Fitting an antibody Fv to a viral C-type lysozyme inhibitor domain

This site mixes aromatic and aliphatic side chains on strands with acids and amides on nearby loops. A binder has to cover the greasy parts while giving any polar group it buries a new partner in place of water. The target is a viral protein containing a C-type lysozyme inhibitor domain. All structures and binding outcomes here are computer predictions, not measurements.

The target sequence: MKYLLIIATLFSTQAMATDMVCSADGFQTVFKVDGNTLIDTNEHVVAEEISTGKFMAQDQFGEVVYTIHGNKIVMQFSGVIKEYNCK

The starting Fv: VH: QVQLVQSGAEVKKPGASVKVSCKASGYTLTDYGINWVRQATGQGLEWMGGMRLKFDVEGYAQKFQGRVTMTTNTAISTAYMELSSLRSEDTAVYYCVRGPSDDGSSSDYGRYDPWGQGTLVTVSS VL: QSVLTQPPSASGTPGQRVTISCSGSSSIIERLGISWYQQLPGTAPKLLIYSDNKRASGVPDRFSGSKSGTSASLAIGGLQSEDEADYYCAASGGIFRPILVFGGGTRLTVL

Predicted structure:
Amino acid sequence: MKYLLIIATLFSTQAMATDMVCSADGFQTVFKVDGNTLIDTNEHVVAEEISTGKFMAQDQFGEVVYTIHGNKIVMQFSGVIKEYNCK
Amino acid sequence: QVQLVQSGAEVKKPGASVKVSCKASGYTLTDYGINWVRQATGQGLEWMGGMRLKFDVEGYAQKFQGRVTMTTNTAISTAYMELSSLRSEDTAVYYCVRGPSDDGSSSDYGRYDPWGQGTLVTVSS
Amino acid sequence: QSVLTQPPSASGTPGQRVTISCSGSSSIIERLGISWYQQLPGTAPKLLIYSDNKRASGVPDRFSGSKSGTSASLAIGGLQSEDEADYYCAASGGIFRPILVFGGGTRLTVL
Repeated sequence: MKYLLIIATLFSTQAMATDMVCSADGFQTVFKVDGNTLIDTNEHVVAEEISTGKFMAQDQFGEVVYTIHGNKIVMQFSGVIKEYNCK
Repeated sequence: QVQLVQSGAEVKKPGASVKVSCKASGYTLTDYGINWVRQATGQGLEWMGGMRLKFDVEGYAQKFQGRVTMTTNTAISTAYMELSSLRSEDTAVYYCVRGPSDDGSSSDYGRYDPWGQGTLVTVSS
Repeated sequence: QSVLTQPPSASGTPGQRVTISCSGSSSIIERLGISWYQQLPGTAPKLLIYSDNKRASGVPDRFSGSKSGTSASLAIGGLQSEDEADYYCAASGGIFRPILVFGGGTRLTVL
């Protein structure tokens, strides 16, 4: 049990948040990626990973999908696609 | 003075469409969002849809998807909402309202003002 | 059914402080911006509070907004007879995802 916790601690530091500073259409936002959760701080969306690099939220306003491609994040909502360029 | 002035009252039959205009003055239409809200007599406010013109995005309440179309004519600072396939339960006052600034400021979140004076649409056989 | 729940009515006496609640899921209340609107009979709504706690231009400081967890509140201090109206909370979000949802409204009576 102790060495499972040690291994989980050493390899599960994936829980550390990563802030991605990105822009689309001249507007800057921060995405907070923390394990299998992506938070869009300006759209106020909390999305869960559904496959590697692909995050989805479903709420009463509809489905939002975020896909991470290297230094880009693509947001899809209601037929609208916005591509963010991230540092 | 920032102002939204809407077209006059309409009487329609079921199955028809209605197009309500909303003329903006005192600001640049494309610097802000525009939204449409309705209120049936004695009822609450119901958001129908909205657009952020600078970002070329729009959203609709699910209840209205497929029946509502929002457009603009920026040359005359006017927004339009068209509701098709009208039913008697669509009888309401329809408002346009300016949404938050599109200049990238987050301090305006949730700021919906001013409102138009409202347009009564009556749907009756 | 509304995703934001308000009591259908509230009342107070002149000079008192009244609060109007707006309840929803934590995903709505915490994530979205909360605003408050006053609607006098026969008129369009008027913005009171936006971005949770910011007063619109010309709104007296006796109107205040707050939120925590699953609830937002509008407080009206120094209640006056002209405050008798319908009050709506709203939640809105997003720059690229324009959404706006209203609570069911609260009719405030000044006794």

Numbering is sequential along each chain, with no antibody scheme applied. Binder residues are marked heavy or light, and the parent is the best design so far. At the start, light CDR3 supplies much of the interface, with light I95, F96 and R97 all making backbone hydrogen bonds to target E43.

In round 1, introducing light I28F, F96N, R97K and I99A is predicted to lower binding. In the parent, light F96 lies against target A24, F27, K82 and Y84, light R97 forms a salt bridge with target D59, and light I28 and I99 touch target F61. The variant has no reliable pose. Asparagine gives up the ring and lysine has fewer ways to hydrogen bond than arginine, but the blame cannot be divided. The parent stays.

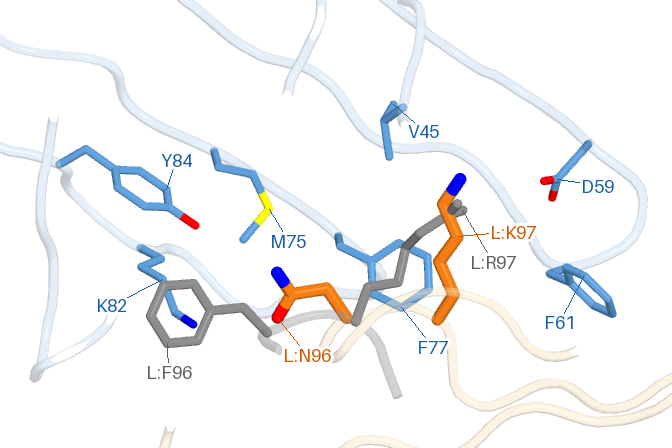
Light F96N and R97K near target D59, F77, K82 and Y84, with old side chains gray, new ones orange and target residues blue. Dashes in these pictures mark polar contacts in a single prediction; the text counts only contacts that most of the models share.

For round 2, heavy G104P, the predicted outcome is a gain of affinity. The glycine in heavy CDR3 only grazes target F27, whereas proline rests on both G26 and F27. Light F96 also picks up target F77. Proline probably helps by offering a nonpolar ring to the aromatic surface and stiffening the loop. This becomes the parent.

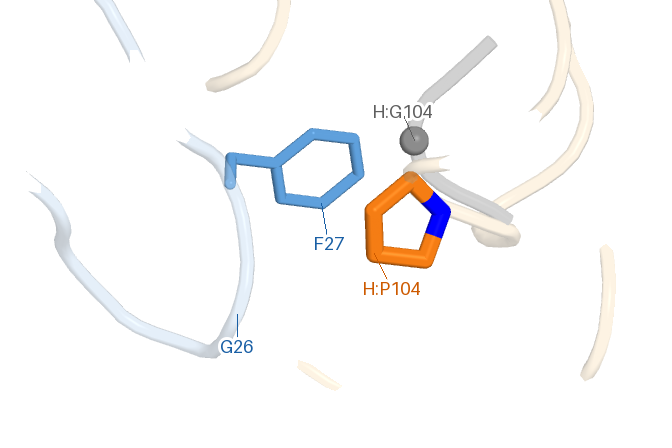
Heavy G104P beside target G26 and F27.

Round 3, heavy Y109H with light R31K, F96S and R97Q, yields a binder expected to grip far less firmly than the parent. Heavy Y109 has no steady contact at this stage, and light R31 makes a backbone hydrogen bond with target H44. The likelier costs are serine replacing the broadly packed ring of light F96, and neutral glutamine replacing the charge of light R97 opposite target D59. No convincing complex emerges to check this, and the set is dropped.

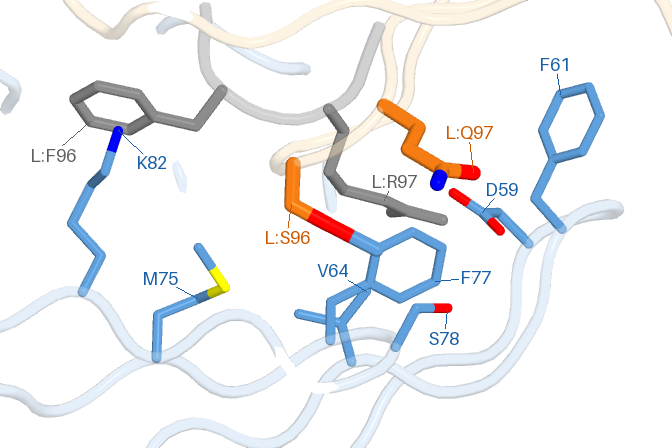
Light F96S and R97Q with target D59, V64, M75, F77 and K82.

Once light G93P and I95L are introduced in round 4, the Fv becomes a weaker binder in the prediction. Light G93 has no steady contact, while light I95 sits against target F27 and N42 and bonds to E43 through the backbone. Leucine moves the side-chain branch and proline restricts the backbone, so either could disturb the loop. The pose is too uncertain to say which, and the parent is unchanged.

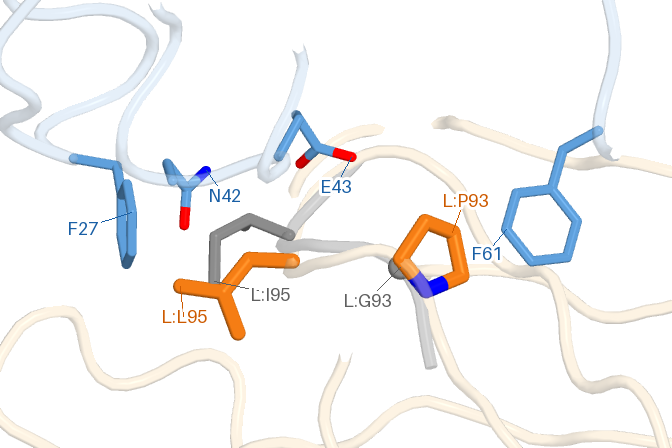
Light I95L and G93P near target F27, N42, E43 and F61.

Carrying light S92A, G93P, P98V and I99T, the modelled complex in round 5 appears more stable than the parent. Light P93 now makes a backbone hydrogen bond with target H44 and lies against F61, which light T99 touches as the isoleucine did. Light A92 and V98, like their predecessors, have no steady contact. Light R97 adds a salt bridge to target E43 and packing on E43 and M75, while heavy P104 loses G26 and light F96 loses D25 and F77.

Moving a proline from light 98 to 93 may reshape the loop favorably, though no mutation is isolated. G93P is evidently acceptable in this company, which casts some suspicion on I95L in round 4. All four mutations are carried forward.

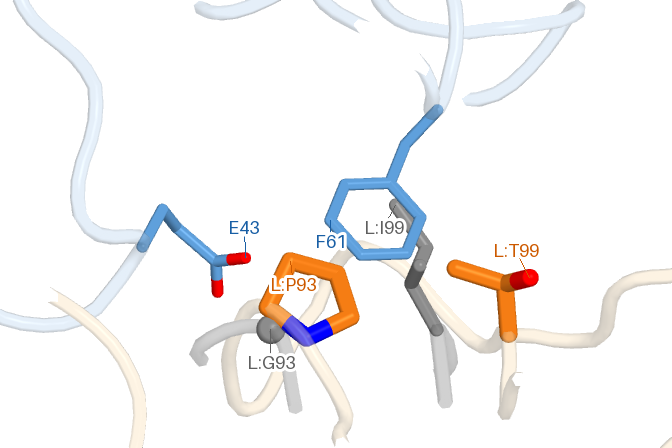
Light G93P and I99T with target E43 and F61.

In round 6, introducing heavy D102N and light L100A is predicted to raise binding. Heavy 102 has no steady contact in either form. Light A100 just brushes target F61, where the leucine had no steady contact, and light R97 loses target M75. These contacts do not explain the gain, although removing a negative charge could suit an acidic site. Both mutations join the parent.

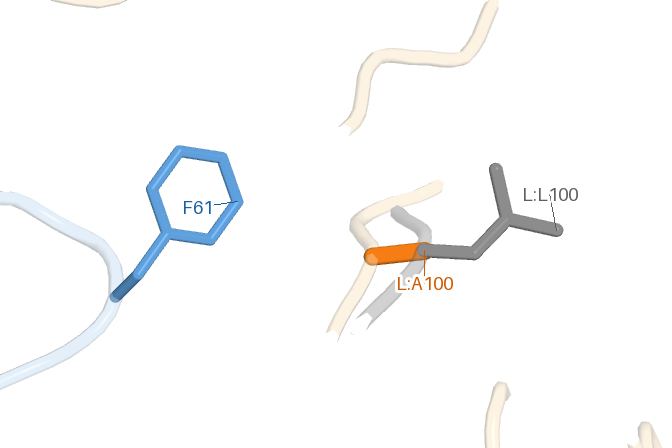
Light L100A beside target F61.

For round 7, heavy G110D with light L32V, the prediction is a loss of affinity. Valine keeps the leucine's contacts with target H44 and F61, and heavy 110 has no steady contact before or after. Heavy Y109, which by now reaches target H44, loses it, while light R31 gains packing and a backbone hydrogen bond there and light R97 gains F61. This reshuffling offers no clear cause. Neither mutation is kept.

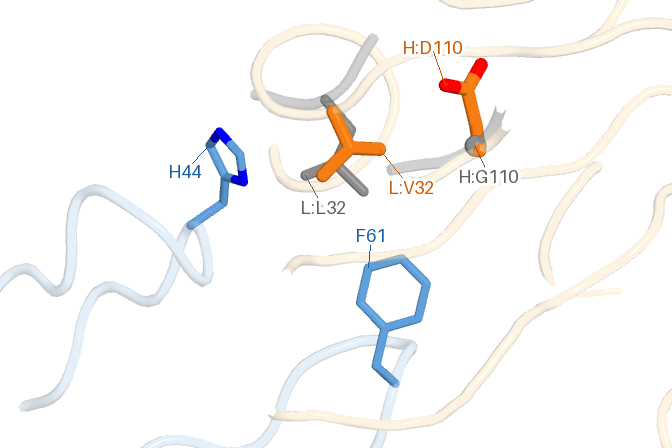
Light L32V and heavy G110D, with target H44 and F61.

Round 8, light L32V alone, yields a binder predicted to hold the target less firmly than the parent. Leucine spans target H44 and F61, but here valine reaches only H44. So this mutation is costly even without heavy G110D. Since valine did touch both in round 7, my inference is that the shorter side chain fills the space less well, whether or not it keeps the contact. Leucine stays.

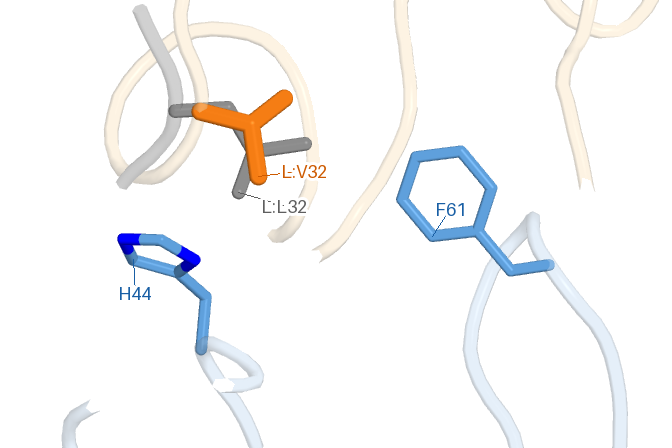
Light L32V next to target H44 and F61.

Once light R31W and R97Y are introduced in round 9, the Fv is predicted to be a much weaker binder, and it finds no dependable pose. In the parent, light R31 now leans on target V46. Light R97 pairs with both target E43 and D59 while packing against V64 and F77. Tyrosine could supply packing but cannot form salt bridges, a plausible cause, though the bulky tryptophan may contribute. Both are discarded.

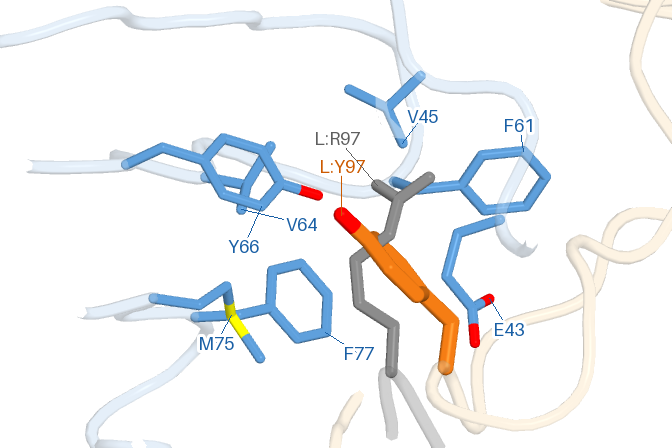
Light R97Y among target E43, F61, V64 and F77.

Carrying light S27P, G94R, T99F and A100G, the round 10 complex appears far less stable than the parent in the model. Light S27 skims target D59 and Q60, light G94 skims N42 and E43, and light A100 skims F61, while light T99 packs against F61 and F77. Arginine near an acid sounds attractive, but it and the phenylalanine may be too large for these spots. With no trustworthy pose, that remains a guess. The parent stands.

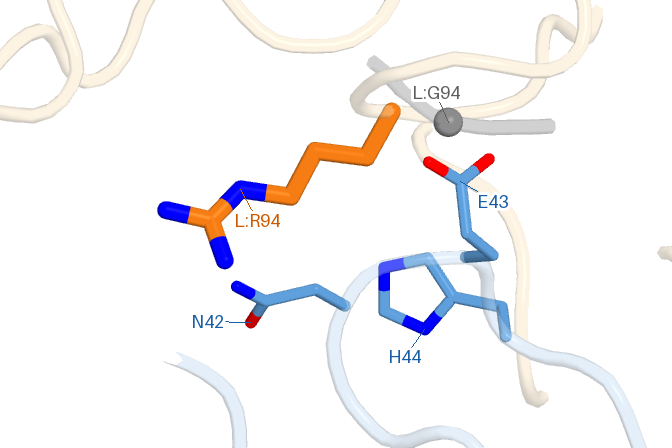
Light G94R near target N42, E43 and H44.

In round 11, introducing light I28F, R31S, P93H and V101L is expected to lower binding sharply. Light I28, P93 and V101 all border target F61 in the parent, and each is enlarged, while serine shortens the light R31 side chain that reaches target V46. Crowding around F61 and loss of the proline's constraint are reasonable suspects, but the complex cannot be placed with confidence. None is retained.

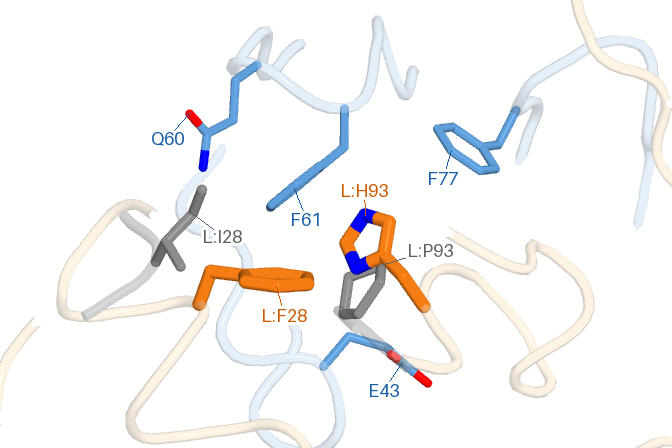
Light P93H and I28F with target E43, Q60, F61 and F77.

For round 12, heavy F55L and E58Y with light I28V and R97Y, the predicted outcome is a large loss of affinity. Heavy F55 covers target D25 and F27 and makes a backbone hydrogen bond with K82, heavy E58 grazes V80, and light I28 meets Q60 and F61. The variant trims two nonpolar side chains and again removes the charge at light 97. Its pose is unresolved, and the parent remains.

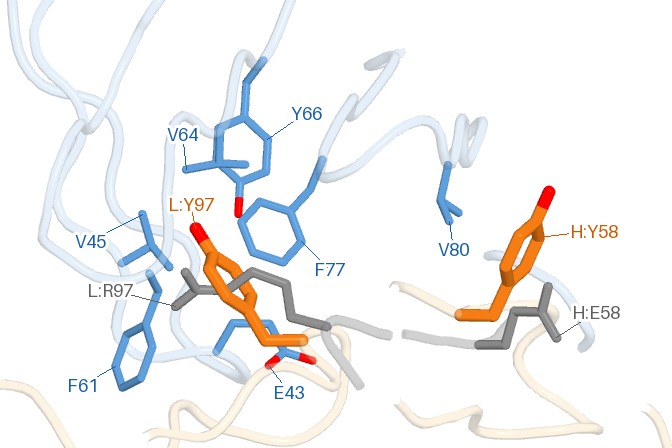
Light R97Y and heavy E58Y with target E43, V64, F77 and V80.

Round 13, heavy Y109M with light L32I, P93L and R97G, yields a binder computed to grip far less firmly. In the parent, heavy Y109 hydrogen bonds to target N42 and packs on N42 and H44, and light L32 and P93 both meet H44 and F61. Methionine lacks the tyrosine's hydroxyl, and glycine removes the whole side chain that pairs with the acids. Either could matter, but no credible pose results. The set is dropped.

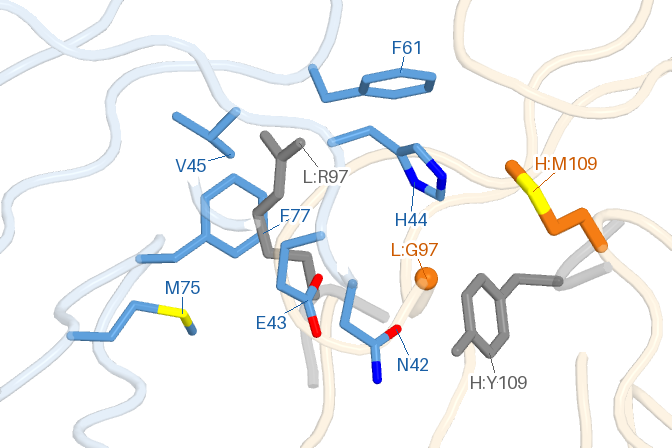
Light R97G and heavy Y109M, laid onto the parent's pose, with target N42, E43, H44 and F77.

Once heavy F55K and light A92Y, G94N and I95V are introduced in round 14, predicted binding becomes much weaker. Heavy F55 and light I95 both cover target F27 in the parent, and both lose nonpolar bulk, with the lysine also bringing a positive charge near target K82. Light A92 and G94, which only brush the target, both grow. The placement is too uncertain to separate these effects, and the parent is kept.

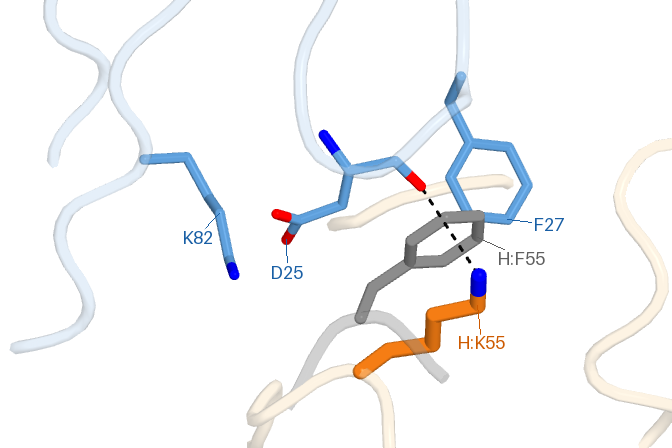
Heavy F55K near target D25, F27 and K82.

Carrying heavy Y109Q and light I95W, the predicted complex in round 15 appears less stable than the parent. Tryptophan preserves the isoleucine's packing on target F27 and backbone bond to E43, but glutamine keeps none of the tyrosine's contacts with N42 and H44. Light P93 also loses its bond to H44, heavy F55 loses F27 and light R31 loses V46, while light S27 gains a hydrogen bond to Q60. Losing the tyrosine is a plausible cause, though the tryptophan may displace its neighbors. Neither is kept.

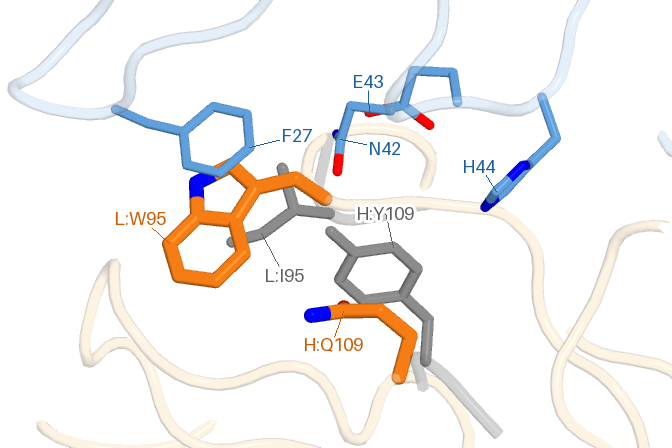
Light I95W and heavy Y109Q with target F27, N42, E43 and H44.

The best design is therefore the one from round 6, carrying heavy D102N and G104P and light S92A, G93P, P98V, I99T and L100A. It is predicted to bind far better than the start, with moderate confidence in the modelled interface.

Its sequence: VH: QVQLVQSGAEVKKPGASVKVSCKASGYTLTDYGINWVRQATGQGLEWMGGMRLKFDVEGYAQKFQGRVTMTTNTAISTAYMELSSLRSEDTAVYYCVRGPSNDPSSSDYGRYDPWGQGTLVTVSS VL: QSVLTQPPSASGTPGQRVTISCSGSSSIIERLGISWYQQLPGTAPKLLIYSDNKRASGVPDRFSGSKSGTSASLAIGGLQSEDEADYYCAAAPGIFRVTAVFGGGTRLTVL

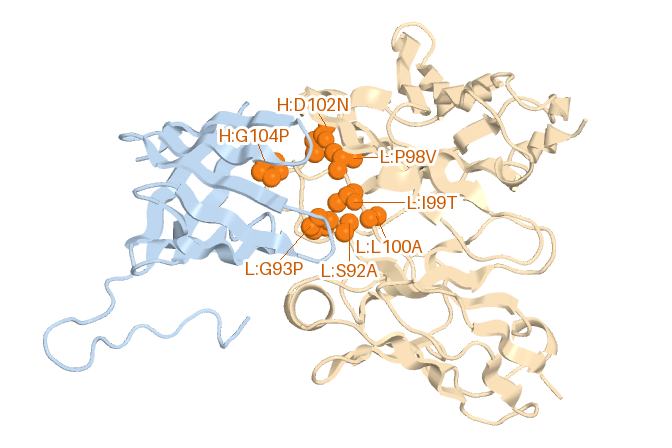
The whole final complex, with the target pale blue, the binder pale orange and side chains that differ from the start as orange spheres.

The predictions favor a light CDR3 whose backbone at 95 to 97 hydrogen bonds to target E43, with arginine at light 97 pairing with E43 and D59 and phenylalanine at light 96 against A24, F27, K82 and Y84. Target F27 is best covered by nonpolar side chains: heavy F55, heavy P104 and light I95. Around target F61, the predictions favor modest side chains, namely light I28, L32, P93, T99 and V101, and heavy Y109 supplies a ring and a hydrogen bond by target N42 and H44.

They argue against shortening light L32, replacing light F96 or R97, and adding bulk around target F61 or at light G94. Only heavy G104P and light L32V are tested alone, so the other preferences rest on contacts and grouped mutations.